User: The target is imidazole glycerol phosphate synthase subunit HisH 1 from Parasynechococcus marenigrum: MSKIAIVDYGMCNLWSIKSAIQFIGYDSILTSDPKDILNSSAIILPGVGSFKTGMDNLLSLGLSQAIIDACMFRSIPILGICLGFQLLCCSSEEPSYTKGLSLLPIQIVPLCRHIDASFVLPHVGFTSVYTSKNDPLFKNIANKSDFYFVHSYGAFNVPHDFTTYSYCNYDAKIISSANVNHIMGVQFHPEKSQTNGLILLDNFLSFSNV

The starting design is an 80-residue minibinder: MSVEEKAERLEELLYEMHSAIQEQDVEEFVELNEEYEEIMGEVEELDDDEIEEYKEKFKAIARTGKYLLKNMKALIELNQ

A model of the two together, with the target as the first chain:
Amino acid sequence: MSKIAIVDYGMCNLWSIKSAIQFIGYDSILTSDPKDILNSSAIILPGVGSFKTGMDNLLSLGLSQAIIDACMFRSIPILGICLGFQLLCCSSEEPSYTKGLSLLPIQIVPLCRHIDASFVLPHVGFTSVYTSKNDPLFKNIANKSDFYFVHSYGAFNVPHDFTTYSYCNYDAKIISSANVNHIMGVQFHPEKSQTNGLILLDNFLSFSNV
Amino acid sequence: MSVEEKAERLEELLYEMHSAIQEQDVEEFVELNEEYEEIMGEVEELDDDEIEEYKEKFKAIARTGKYLLKNMKALIELNQ
């Protein structure tokens, strides 16, 4: 009865994530049905593209409310990946100010606001991630391990006392992951981060008792 | 209010408190939290027999309420 729901809200090719989960030994379903979210044991919220379009799609499909219900009232763990991480946050400016799911007290802003113009945007490639000792996502992953990033918007600040977080250096410290209890998000793509990405996905699923 | 009605109102309050976080409406959140705490205080005064059927639901409600309070406080600190 353990079901991993990969949320399909029309914002990316989900095959890489589904394949990575299958490779580490778990079954998952790709779903746009709110009932599947509510009845899951763990939720993967992936995505690429604009924050506003992502939020509009979640709302129109009833998935916004289903995710909130699942996480707040059923304590179903969620891992947001890239755009999915950002959608868990309070807001983004991509392409204009838009309210998010507000499950993580974090604001998403353009990287260009905090990074010198000499740095290439989007931030693309493997970058070392500095982690917290007790972060369940990074169990058995060495500090400063490389993960694959591709993004033009991100977070530069988190509430330290409430949030377990990681960061990378790309001129400035960019928040690479943030967790509040079972609500977790990563800015990088674990499905494209080789062995360490697979270990991270397995850590999330093991945390979720799938 | 019955035990069932208290649980239902508390869940409504949790949704309203989350909505207040989304709107960054601190005054609304504080008012909702005051009602939440009042009803939770009433639940804490009930005997175990009176709440037995709803005990796990009240534990989940309390966990969510604690999370929402911390989330609002964290958001306030972030905007300072």

Where does it sit?

Model: Binder helices 1 and 4 cover the target helix bearing Met72 and Phe73, the loop from Lys99 to Gln107, and a patch around Phe162. All structures and binding outcomes here come from computational prediction, not measurement.

User: Binder Ile21 grazes target Ser102; binder Asn71 hydrogen-bonds to that serine's backbone and touches target Phe162. Does I21N/N71I raise, lower or preserve binding?

Model: It slightly lowers predicted binding. Ile71 meets target Pro105 and Phe162, perhaps too little packing to repay the lost hydrogen bond.

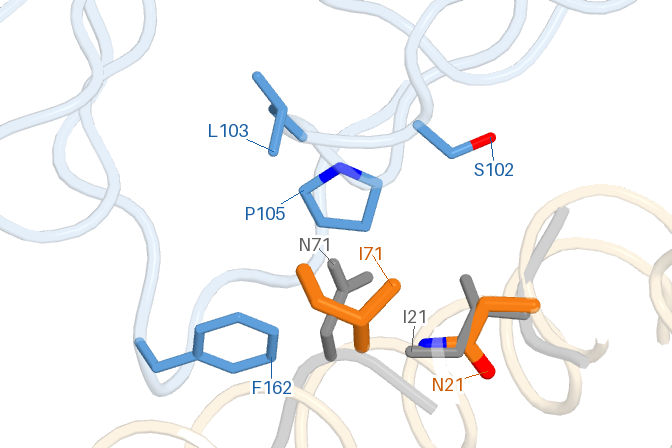
I21N/N71I near target Ser102, Pro105 and Phe162, with old side chains gray, new ones orange and target residues blue. In every panel, a dashed line is a polar contact in that particular model; the text follows the consensus of the predictions, so the two can differ.

User: Binder Leu78 rests on target Asn157, Val158 and Pro159. Does N71Y/L78K gain or lose affinity?

Model: It loses predicted affinity. Tyr71 contacts the target loop broadly, but Lys78 leaves leucine's patch, which may outweigh that.

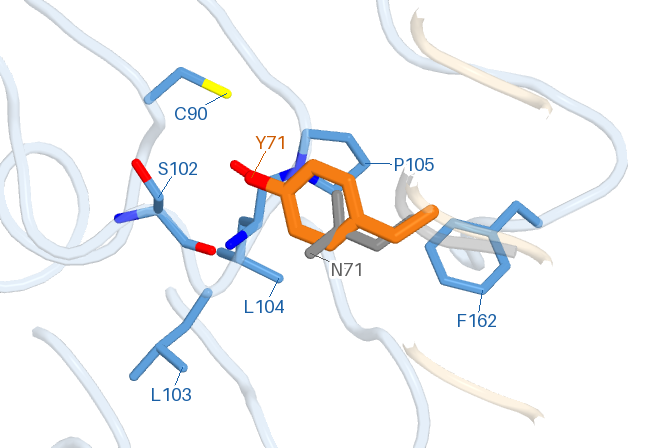
N71Y near target Ser102 through Pro105.

User: Is I21L/L78Y, at those same sites, likely to reinforce the interaction?

Model: No, it is predicted to undermine it. Leu21 settles against target Ser102, but Tyr78 shifts to target Gln107, suggesting that a ring fits leucine's place poorly.

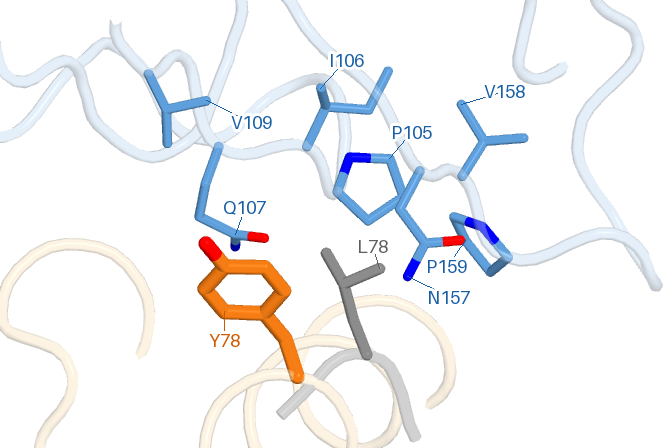
L78Y near target Gln107, Asn157 and Pro159.

User: Binder Tyr15 touches target Asp69 and Phe73, binder His18 touches target Ile68, Met72 and Leu101, and binder Ala62 has no steady partner. Does Y15R/H18Y/A62D/L78E weaken or strengthen the grip?

Model: It greatly weakens the modelled grip. Arg15 forms a salt bridge with Asp69 and Tyr18 keeps histidine's partners, but Glu78 abandons leucine's patch, one possible cause among four changes.

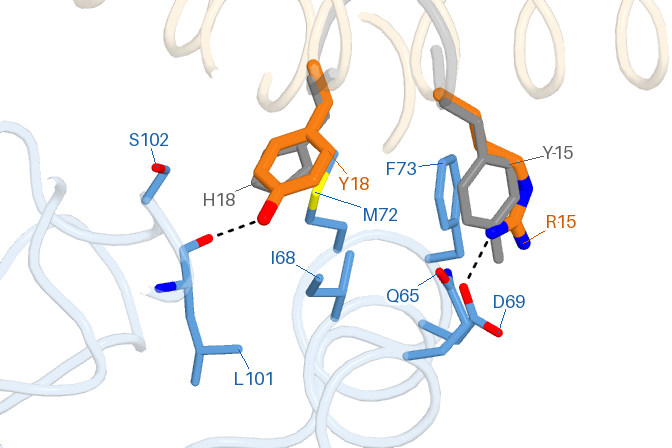
Y15R/H18Y near target Asp69, Met72 and Phe73.

User: Binder Leu14 leans on target Phe73. How is binding affected by L14R/I21S?

Model: Very negatively, in the prediction, with no reliable placement of the binder. Putting a charge in that nonpolar contact may be responsible.

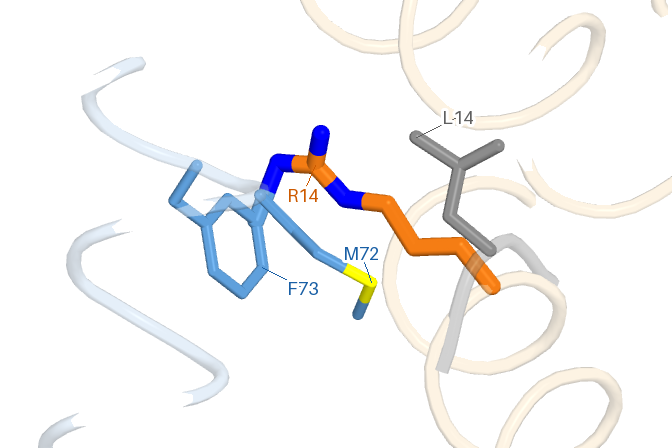
L14R near target Met72 and Phe73.

User: Binder Tyr67 hydrogen-bonds to the target's Leu103 backbone and touches its Phe162, Val180 and Ile183; binder Glu4 has no steady partner. Does E4K/Y67F retain less affinity than the current lead?

Model: Yes, far less is predicted. Phe67 still meets Val180 and Ile183 but lacks the bonding hydroxyl, which may matter in this setting.

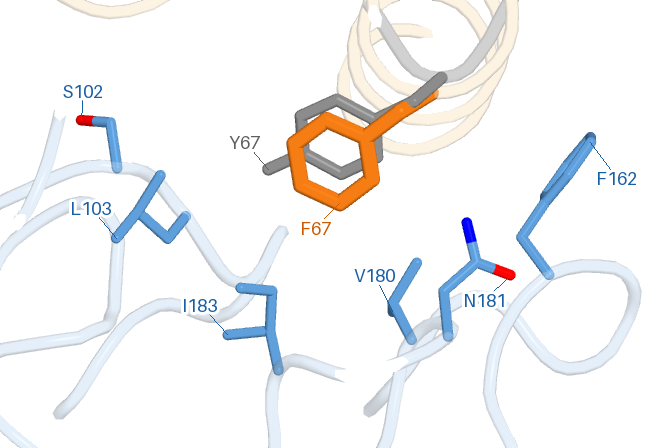
Y67F near target Leu103, Val180 and Ile183.

User: Binder Lys66 also lacks a steady partner. Does K66E/Y67F raise, lower or preserve binding?

Model: It sharply lowers predicted binding. Phe67 again loses the hydrogen bond and target Phe162. That implicates Y67F, though both trials also reverse a charge.

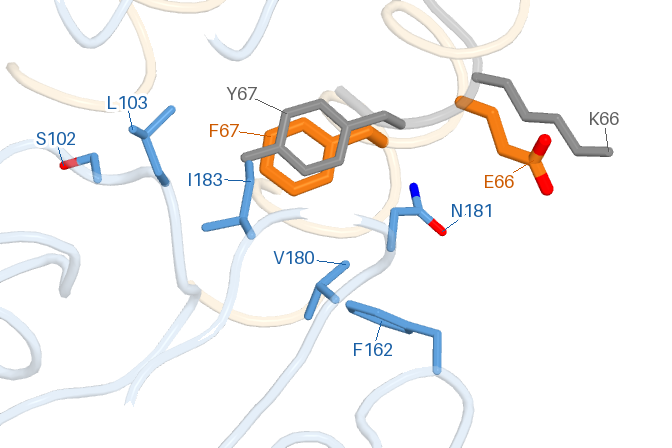
K66E/Y67F with target Leu103 and Phe162.

User: Binder Glu23 packs and pairs its charge with target Lys99, while binder Lys70 lies against target Phe162. Does E23D/K70G gain or lose affinity?

Model: It gains predicted affinity, replacing the starting design as the current lead. The shorter Asp23 keeps the salt bridge, and Gly70 hardly reaches Phe162. These contacts don't explain the gain.

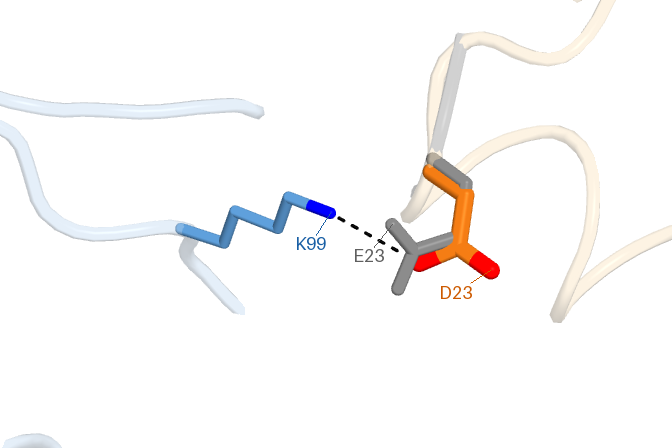
E23D near target Lys99.

User: Binder Thr64 touches target Met72 and hydrogen-bonds to its backbone. Is T64V/Y67F likely to reinforce the interaction?

Model: No, it is expected to undermine it. Val64 meets target Met72 and Phe73, and Phe67 also reaches Met72, but this packing may not offset their two lost hydrogen bonds.

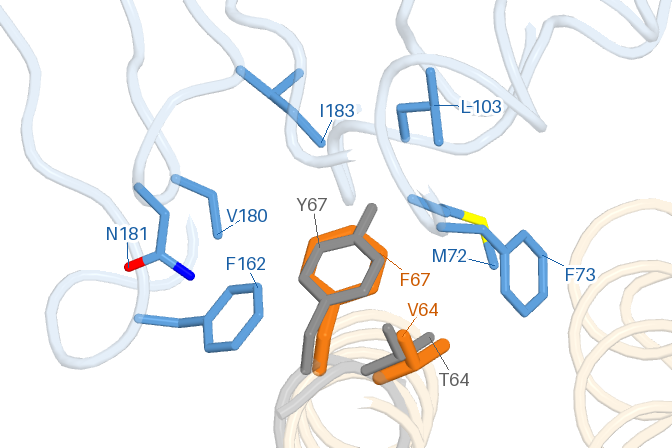
T64V/Y67F near target Met72, Phe73 and Leu103.

User: Binder Tyr15 hydrogen-bonds to target Asp69. Does Y15R/Y67F weaken or strengthen the grip?

Model: It slightly weakens the computed grip. Arg15 substitutes a salt bridge, and Phe67 keeps target Phe162 here, possibly softening the loss of its hydroxyl.

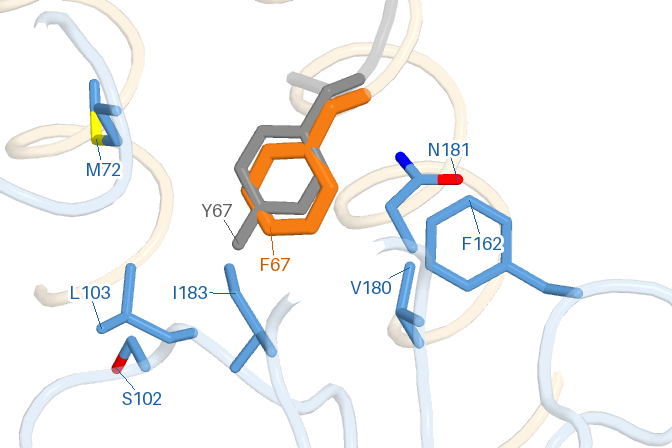
Y67F near target Leu103 and Phe162.

User: In the current lead, Leu78 touches target Ile106, Gln107 and Asn157. How is binding affected by I21H/G70Y/N71T/L78F?

Model: Very negatively, by prediction: no dependable binding arrangement emerges. Three new rings might crowd the interface, but no single mutation can be blamed.

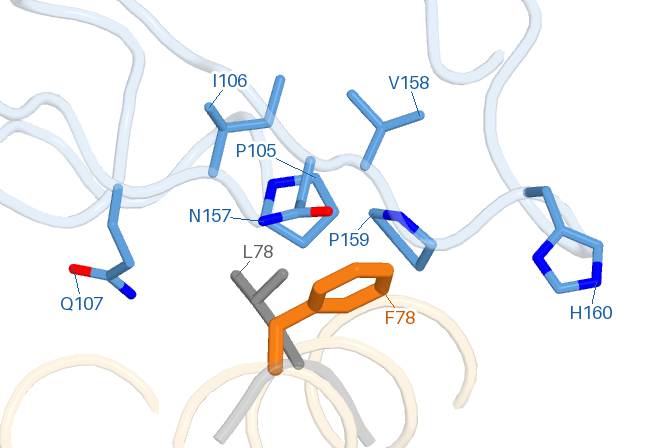
L78F near target Ile106, Gln107 and Asn157.

User: Binder Glu11 now only brushes target Phe73, while binder Thr64, Tyr67 and Asn71 each hydrogen-bond to the target backbone. Does E11I/T64V/Y67F/N71M retain less affinity?

Model: No, it is predicted to hold more and becomes the current lead. Met71 lies along target Ser102 through Pro105 and Phe162, Val64 and Phe67 share target Met72, and Ile11 makes no lasting contact. Since T64V/Y67F alone fares worse, flexible, nonpolar methionine plausibly makes the difference, although E11I may contribute.

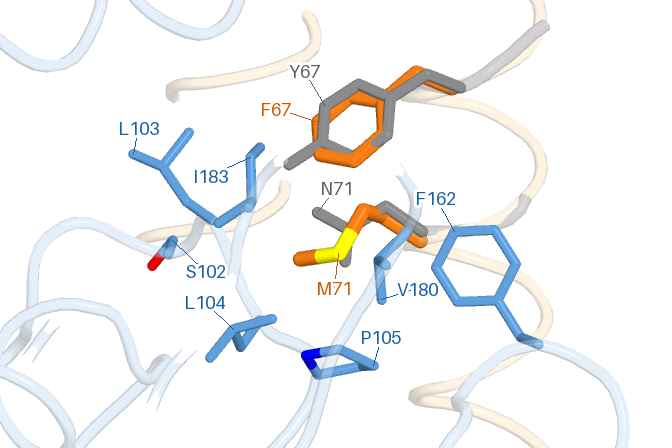
Y67F/N71M near target Leu103, Pro105 and Phe162.

User: Binder Phe67 touches target Met72, Leu103, Phe162, Val180 and Ile183; binder Gly70 skims that same Phe162. Does F67Y/G70R raise, lower or preserve binding?

Model: It roughly preserves predicted binding, so the current lead stays. Tyr67 and Arg70 hydrogen-bond to the backbones of target Leu103 and Asp161, respectively, but contacts lost elsewhere may cancel the benefit.

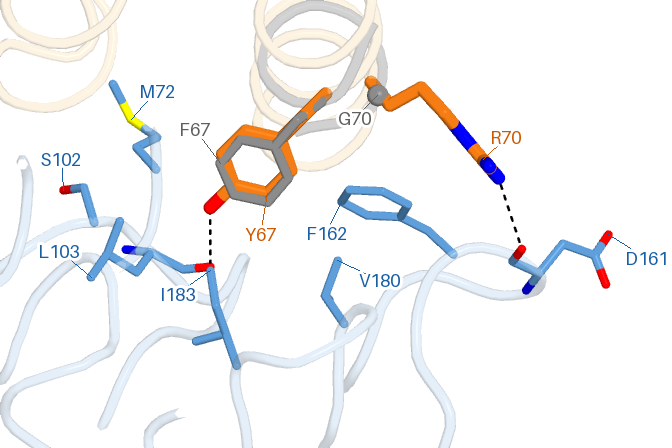
F67Y/G70R near target Leu103, Asp161 and Phe162.

User: Binder Leu75 touches target Cys90 and Pro105, one turn from binder Met71. Does M71Y/L75Y gain or lose affinity?

Model: It loses predicted affinity. Tyr71 keeps methionine's partners and bonds to the target's Leu104 backbone, but Tyr75 makes only glancing contact, perhaps being too bulky for that spot.

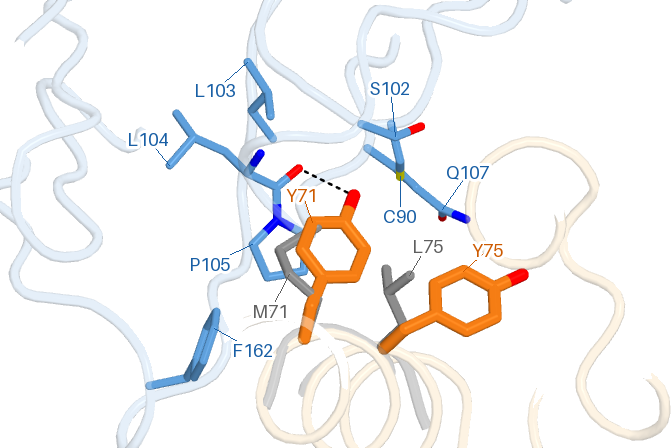
M71Y/L75Y near target Cys90, Leu104 and Pro105.

User: Binder His18 hydrogen-bonds to the target backbone at Leu101 and Ser102, and binder Gln24 grazes target Tyr97. Is H18F/Q24E/V64I/G70R likely to reinforce the interaction?

Model: No, it is predicted to undermine it severely. Glu24 bonds to Tyr97, Arg70 bonds to target Asp161, and Ile64 keeps valine's partners. However, Phe18 cannot make histidine's hydrogen bonds and the salt bridge to target Lys99 disappears, probably loosening helix 1.

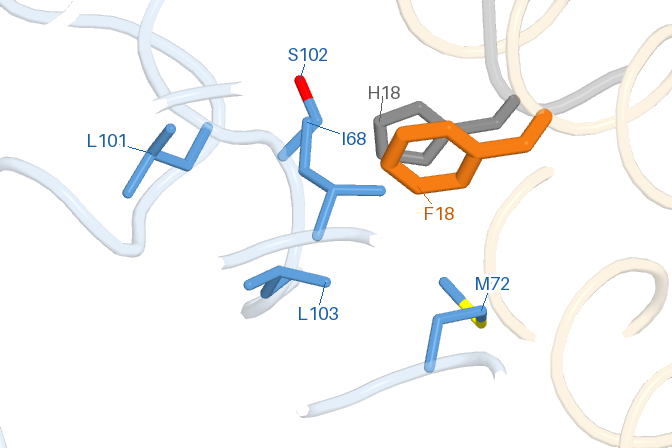
H18F near target Ile68, Met72 and Ser102.

User: Neither Leu10 nor Ala60 of the binder contacts the target steadily. Does L10A/A60V weaken or strengthen the grip?

Model: It slightly strengthens the modelled grip and becomes the current lead. Ala10 stays off the interface, while the larger Val60 reaches target Phe73, the likelier source of the gain.

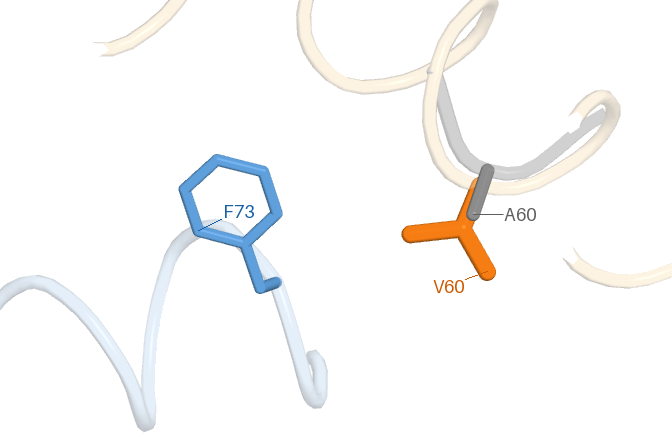
A60V near target Phe73.

User: Binder Arg63 hydrogen-bonds to target Ser75, and binder Glu77 touches target Pro159. How is binding affected by H18I/R63Q/M71D/E77M?

Model: Very negatively, according to the prediction, which leaves the binder's position uncertain. Removing histidine's hydrogen bonds and placing a charge in methionine's largely nonpolar site are both plausible causes.

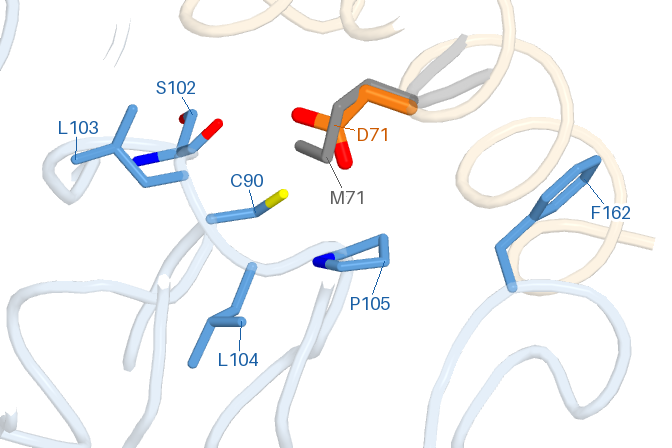
M71D near target Leu103, Pro105 and Phe162.

User: Which design is best overall?

Model: The one carrying L10A/E11I/E23D/A60V/T64V/Y67F/K70G/N71M, with a confidently modelled interface and far better predicted binding than the start: MSVEEKAERAIELLYEMHSAIQDQDVEEFVELNEEYEEIMGEVEELDDDEIEEYKEKFKVIARVGKFLLGMMKALIELNQ

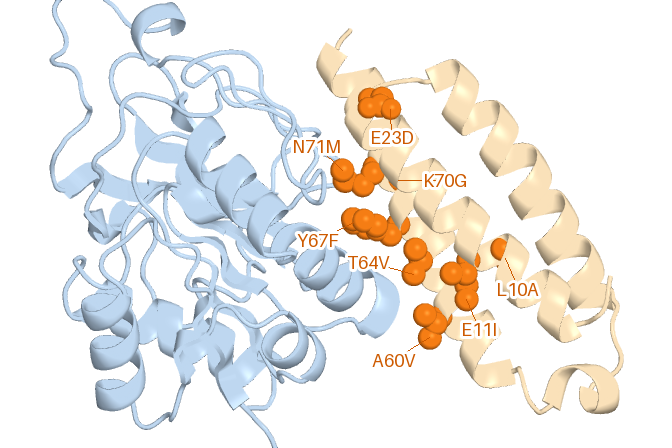
The final complex, with the target pale blue, the binder pale orange and mutated side chains as orange spheres.

User: What does this target want from a binder?

Model: The predictions favor a largely nonpolar face on binder helix 4: valines at 60 and 64 against target Phe73, an aromatic ring at 67, methionine at 71 along the target loop, and leucines at 75 and 78. Phenylalanine at 67 features in a gain only alongside Met71.

On helix 1, they favor keeping Leu14 against target Phe73, Tyr15 bonded to target Asp69, His18 bonded to the loop backbone, and an acid at 23 facing target Lys99.

They disfavor charges at binder positions 14, 71 and 78, large rings at 75 and 78, and replacing His18, although each warning rests on mutations tried in combination.